# Substitutions in a minibinder against an Actinoplanes receiver domain

The target is a putative response regulator receiver domain protein from Actinoplanes missouriensis.

Target sequence: MLVVEDDVTMAETIRDGLALQCFTVDLRHDGAAGLSAASGDAYDVIVLDIMLPRIDGREVCRQLRERNVRTPILMLSATSPEDVTGDVLALGADDFLGKPFSFPVLVARLRALSQE

Starting binder sequence: PSKEEFIKQARAFLEEVMPKGTADNYKEMYQRALEIFKNLPVPAQELKDFYKVYPNSPDQVLMGIRLTLIQKIQQLERELAQ

In silico complex, binder last:
């Protein structure tokens, strides 16, 4: 899977936790790098933070769907602002999870997405 | 403690203490992390809920502690930037 998160410590912590759950994880730390990696169609699921430098995660999701990349996308959002929830699903994201999130919930959501 | 004081304490724990976590001390690390969250019931409960899922996995517990600290730090940093 691909994880796109600009906070390196957060990204590495997520990767380490998912590796313990038997996922193989690649990291990217900005929207342009995430978009490039995900366009290669090498991944079974993408975890995509909304708040990314240069190209934010909503724009990455929109461009991937315009390019017909059908890889399942779970968006990470700093919730409380309700303005992002409906918009990410309309952009073609398959699920979203608010920060702070439960790691067991993240694992369950990723497993569900990979079974579809 | 102020938001700034919590961030300093949590980052010091994350950077200086958590790398010393092992299979022999991970339960002690869990208890120390709960003390960091003693006045913050939501992240304390999130960490307790995490521990219930993985109570016998040292690496998973140590990761859960790091994740809970990092997410609270990010939340507070966003609040201070507003």

All structures and outcomes here are computed predictions, with no laboratory measurement behind them.

## Trial 1: V53A

Binder Val53, in helix 3, rests against the target's Pro104. The V53A variant is predicted to engage the target less strongly than the starting design, and is dropped. Ala53 still reaches Pro104, but probably covers less of its nonpolar ring.

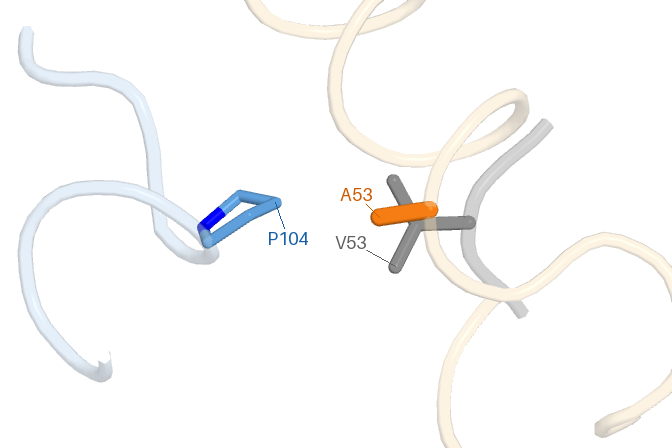
V53A beside target Pro104, with the old side chain in gray, the new one in orange and the target in blue. Only one of the repeated predictions is pictured each time, with dashes for its possible hydrogen bonds; the text counts only contacts that most of the models share.

## Trial 2: E46S and Q71N

Binder Glu46, in helix 3, grazes target Pro100. Gln71, in helix 4, lies against target Met10, Pro100 and Phe101 and hydrogen-bonds to the Phe101 backbone. This variant is expected to bind far worse, so the starting design stays.

Ser46 makes no lasting contact. Asn71 keeps Pro100 and the hydrogen bond but loses the other packing, and binder Glu77 comes near the like-charged target Asp7. Shorter side chains may loosen the fit, though their separate effects are unknown.

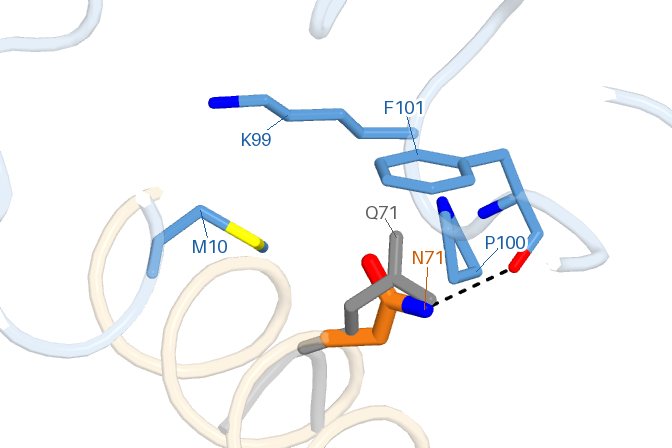
Q71N with target Met10, Lys99, Pro100 and Phe101.

## Trial 3: F50Y, S57D and M63F

Binder Phe50, in helix 3, touches target Phe103 and Pro104, while loop residue Ser57 has no steady partner. Met63, in helix 4, covers target Thr13, Gly17 and Phe103. Once these substitutions are introduced, the predicted interaction strengthens, and all three are carried forward.

Phe63 keeps the methionine's contacts and adds target Leu20, while neither Tyr50 nor Asp57 holds a contact. Binder Arg11 also gains a salt bridge to target Asp7. An aromatic ring plausibly suits the space left by Gly17's lack of a side chain, but the gain belongs to the group.

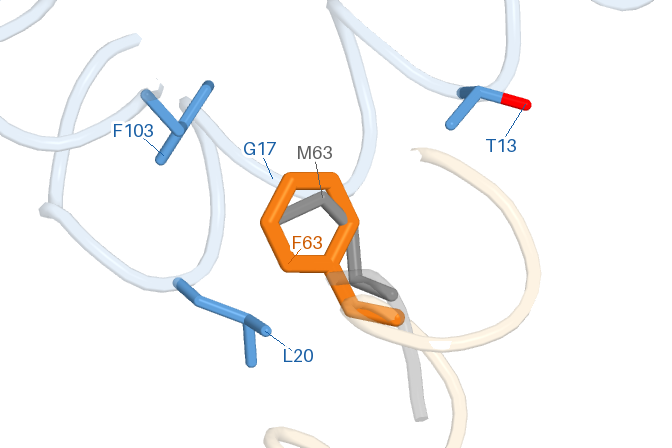
M63F with target Thr13, Gly17, Leu20 and Phe103.

## Trial 4: E15L, Q60A and R66Q

Binder Glu15, in helix 1, hydrogen-bonds to target Thr9. In helix 4, Gln60 touches target Leu20, and Arg66 lies against Thr13 and forms a salt bridge with Asp16. The variant is predicted to engage the target far less strongly than the best design so far, and is discarded.

Leu15 and Gln66 lose their partners, and Ala60 only brushes Leu20. The binder's Arg11 salt bridge also disappears. The combined loss of polar contacts is a likely cause.

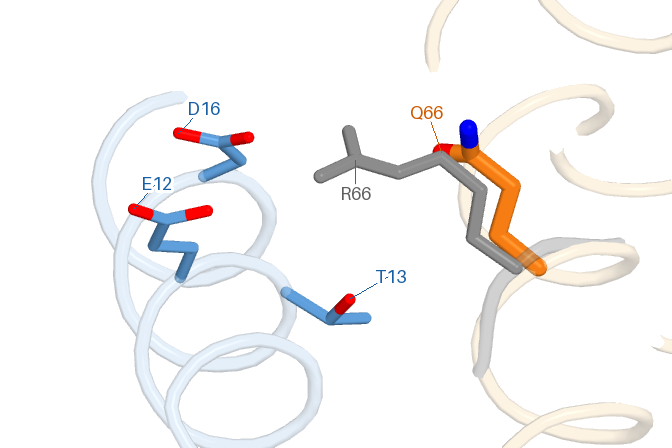
R66Q with target Glu12, Thr13 and Asp16.

## Trial 5: Q71I

Binder Gln71 touches target Met10, Pro100 and Phe101, with a hydrogen bond to the Phe101 backbone. Expected binding is far worse with Q71I, which is not kept. The variant has no reliable placement on the target, so its contacts cannot be read. Isoleucine's side chain cannot hydrogen-bond and branches near the backbone, and either feature may matter.

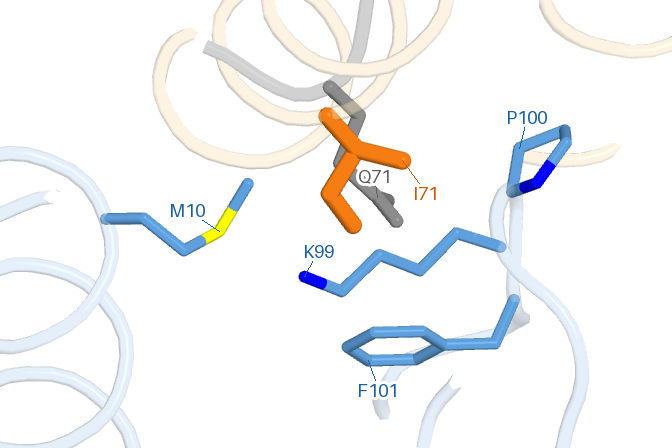
Q71I with target Met10, Lys99, Pro100 and Phe101.

## Trial 6: Q71Y

Tyrosine now replaces the same binder glutamine, next to target Met10, Pro100 and Phe101. With Q71Y in place, the predicted interaction weakens greatly, and Gln71 stays. The bound arrangement is again uncertain. Tyrosine can hydrogen-bond, but its bulky ring probably cannot place a polar group where the glutamine amide sits.

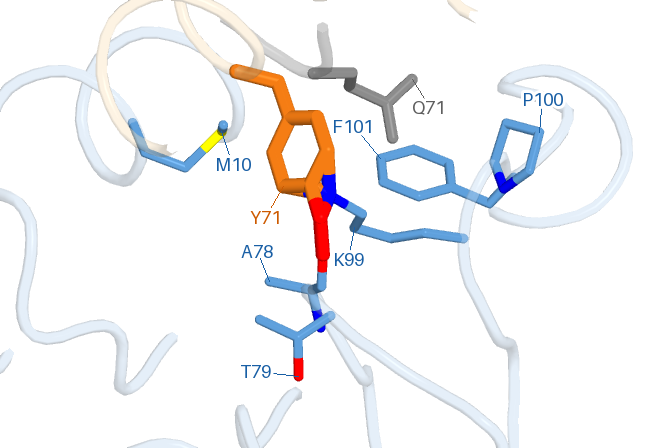
Q71Y with target Met10, Ala78, Thr79, Lys99, Pro100 and Phe101.

## Trial 7: G64L

Binder Gly64, in helix 4, has no steady contact with the target. The G64L variant is predicted to engage the target far more strongly than the best design so far, and replaces it.

Leu64 only grazes target Phe103. However, binder Tyr50 now settles against Phe103 and Pro104, and Leu67 reaches target Met10, while binder Arg11 and Leu14 lose their contacts. Leucine favors helices far more than glycine does, so it may steady helix 4 and help seat its neighbors.

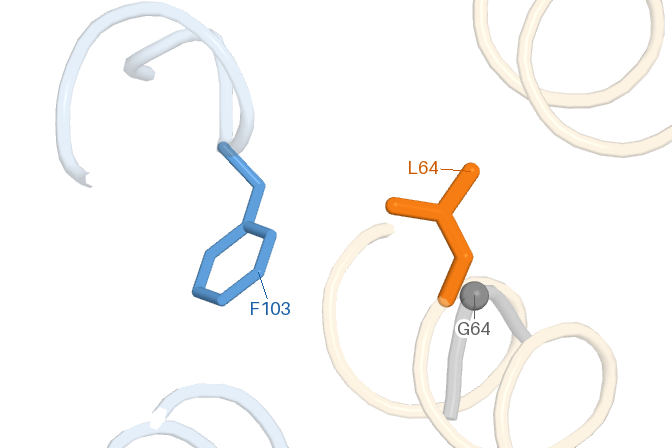
G64L beside target Phe103.

## Trial 8: F63I and Q74N

In helix 4, binder Phe63 spans target Thr13, Gly17, Leu20 and Phe103, and Gln74 hydrogen-bonds to target Asp7. This pair is expected to bind far worse and is set aside.

Asn74 preserves the hydrogen bond. Ile63 touches only Asp16 and Gly17, and binder Arg66 loses its salt bridge to Asp16. Reduced coverage at position 63 is the more visible explanation, although Q74N may contribute.

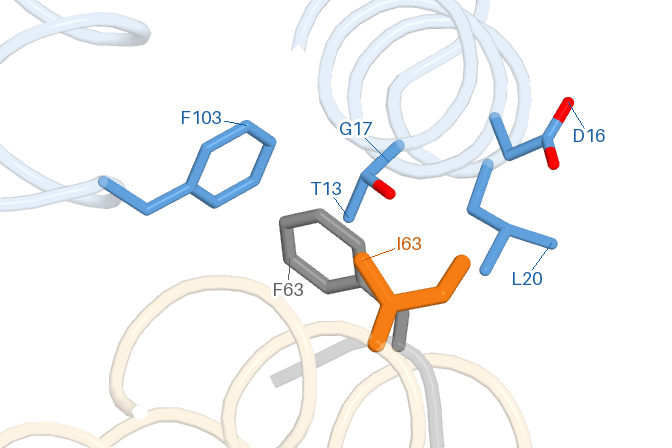
F63I with target Thr13, Asp16, Gly17, Leu20 and Phe103.

## Trial 9: R66Y and L67I

Binder Arg66 pairs with target Asp16, and its helix 4 neighbor Leu67 nestles among target Met10, Thr13, Phe101 and Phe103. Once both are substituted, the modelled interaction weakens sharply, and neither change is kept.

No dependable bound structure emerges. Tyrosine removes a positive charge, and isoleucine reshapes a central nonpolar side chain, so either could be responsible.

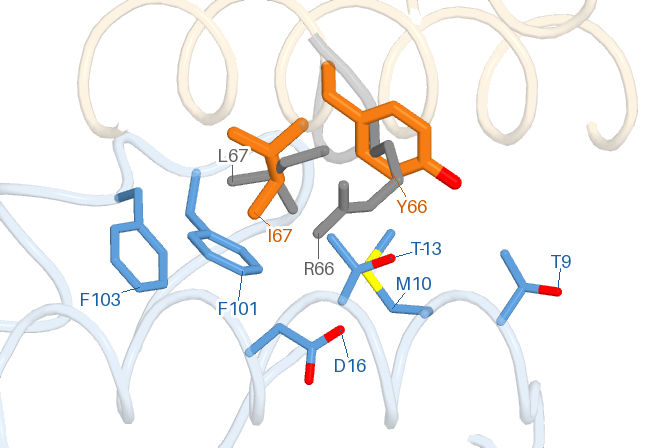
L67I and R66Y with target Thr9, Met10, Thr13, Asp16, Phe101 and Phe103.

## Trial 10: K27R

Binder Lys27, in helix 2, makes no lasting target contact. The K27R variant is predicted to engage the target about as strongly as the best design so far, which stays unchanged. Arg27 also finds no partner, and keeping the same charge away from the interface presumably alters little.

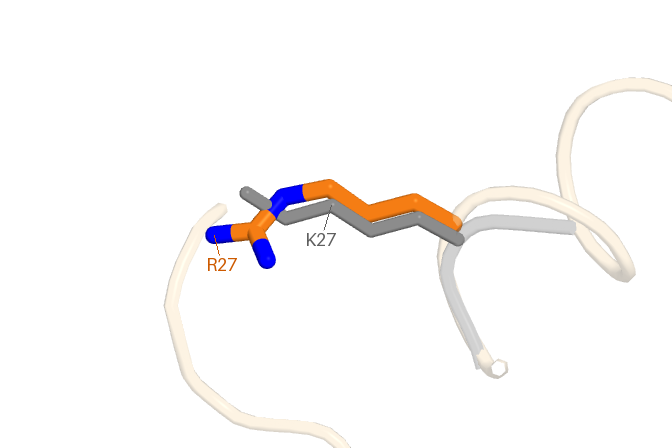
K27R, with no target residue near enough to draw.

## Trial 11: L40N and D59E

Binder Leu40 sits in a loop without a steady target partner, and Asp59, in helix 4, touches target Leu20. This variant is expected to bind better, and both substitutions are carried forward.

Asn40 makes no steady contact either, and Glu59 still touches Leu20. Binder Glu46 gains contact with target Ser102, and binder Ile70 with target Thr13. Glutamate's greater length and helix preference may help, but the contacts do not show which substitution matters.

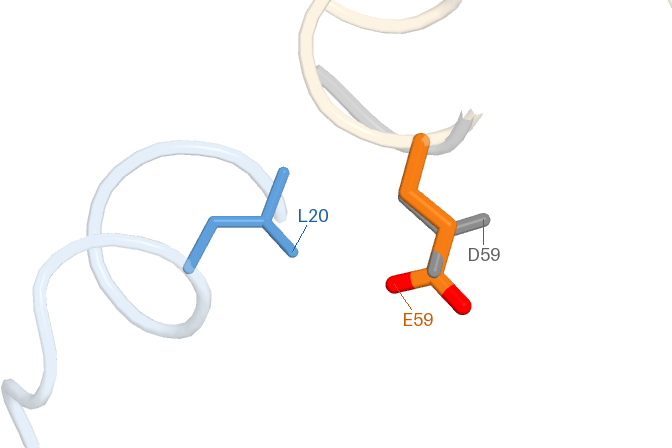
D59E beside target Leu20.

## Trial 12: Q60N

Binder Gln60 lies against target Leu20. Once Q60N is introduced, the predicted interaction remains about the same, and Gln60 is retained. Asn60 also reaches Leu20, suggesting that this contact tolerates a shorter amide.

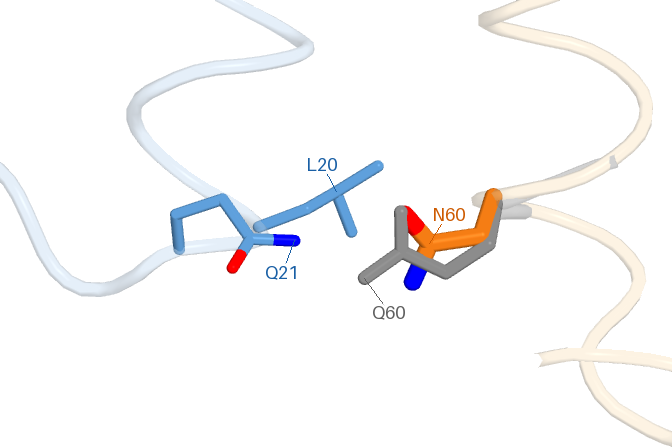
Q60N with target Leu20 and Gln21.

## Trial 13: F63T

Threonine replaces binder Phe63, whose ring covers target Thr13, Gly17, Leu20 and Phe103. The variant is predicted to engage the target far less strongly than the best design so far, and is dropped.

Thr63 touches only target Asp16. Binder Leu64 moves against Phe103 and Tyr50 hydrogen-bonds to that residue's backbone, without making up the loss. Like isoleucine, threonine is probably too short and branched to span this patch.

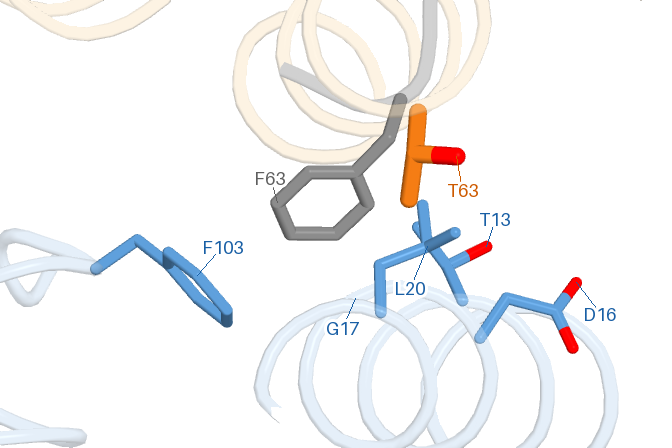
F63T with target Thr13, Asp16, Gly17, Leu20 and Phe103.

## Trial 14: Y54V and R66Q

Binder loop residue Tyr54 hydrogen-bonds to target Gln21, and Arg66 forms the salt bridge with target Asp16. Expected binding is far worse for this pair, which is not adopted.

Val54 has no partner, and Gln66 merely brushes target Thr13. Every variant lacking Arg66 so far fares badly, which suggests that its charge matters, but each also carries another substitution.

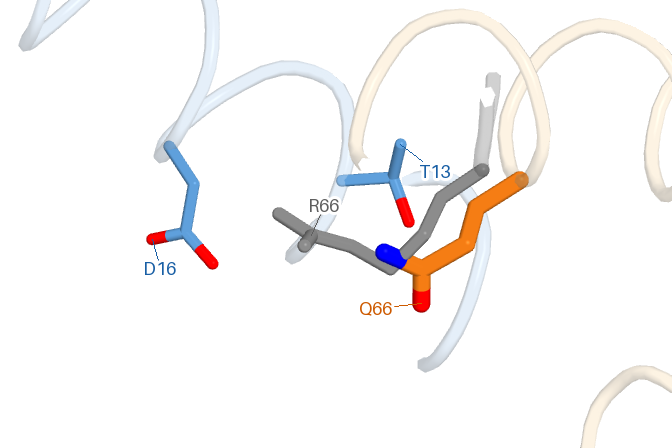
R66Q with target Thr13 and Asp16.

## Trial 15: E46K

Binder Glu46 rests against target Ser102. With E46K introduced, the predicted interaction weakens greatly, so Glu46 stays.

Lys46 makes no steady contact. Binder Tyr50 leaves target Phe103 and Pro104, and Tyr54 loses its bond to target Gln21, while binder Leu14 and Gln74 gain contacts elsewhere. The charge reversal may shift helix 3 away from the target, although no lost salt bridge explains it.

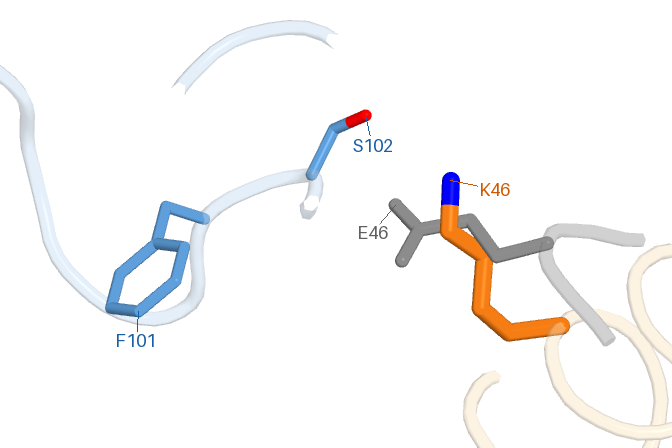
E46K with target Phe101 and Ser102.

## Trial 16: Y50R

Binder Tyr50 lies across target Phe103 and Pro104. The Y50R variant is predicted to engage the target far less strongly than the best design so far, and is discarded.

Arg50 keeps only Pro104, and binder Glu46, Tyr54 and Gln60 lose their contacts. A new salt bridge from binder Arg11 to target Asp7 does not compensate. A flexible, charged side chain probably suits this nonpolar patch less well than an aromatic ring.

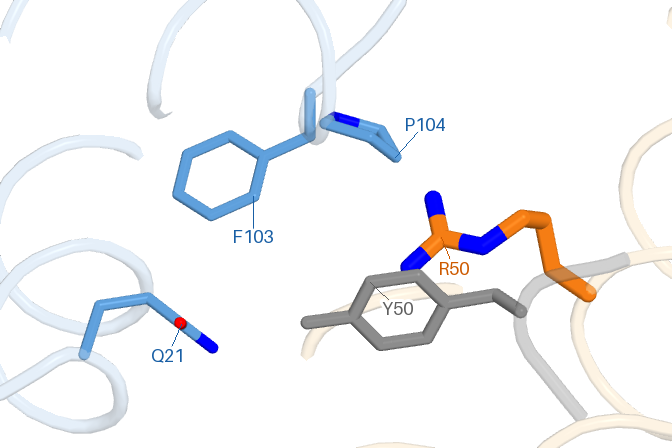
Y50R with target Gln21, Phe103 and Pro104.

## The final design

The best design overall comes from trial 11 and carries L40N, F50Y, S57D, D59E, M63F and G64L. It is predicted to bind far better than the starting design, with a confidently modelled interface.

Final binder sequence: PSKEEFIKQARAFLEEVMPKGTADNYKEMYQRALEIFKNNPVPAQELKDYYKVYPNDPEQVLFLIRLTLIQKIQQLERELAQ

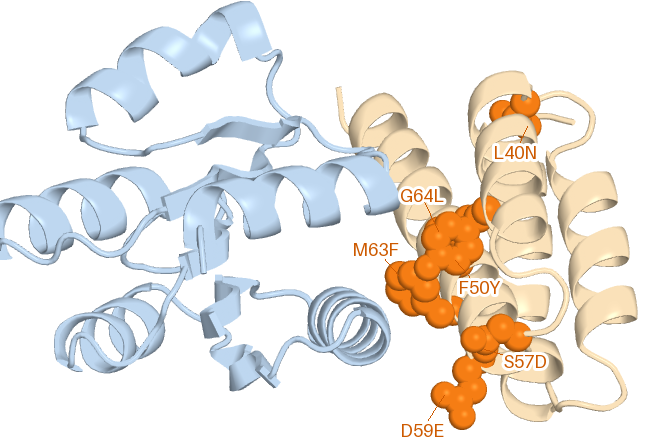
The final complex, with the target in pale blue, the binder in pale orange and side chains that differ from the start as orange spheres.

## What the predictions favor

The predictions favor a nonpolar center on binder helix 4. Phe63 spans target Thr13, Gly17, Leu20 and Phe103, while Leu67 and Ile70 cover the area around Met10 and Thr13. Leucine at binder position 64 is strongly preferred to glycine, despite little direct contact. From helix 3, an aromatic residue at 50 covers target Phe103 and Pro104, with Glu46 beside target Ser102.

Among the binder's polar contacts, Gln71 to the target's Phe101 backbone has the clearest support. Arg66 to target Asp16, Tyr54 to Gln21 and Gln74 to Asp7 also appear worth keeping, though none is tested alone. Binder positions 27 and 60 tolerate conservative substitutions.

On the binder, the predictions argue against short, branched side chains at 63, isoleucine or tyrosine at 71, alanine at 53, lysine at 46 and arginine at 50.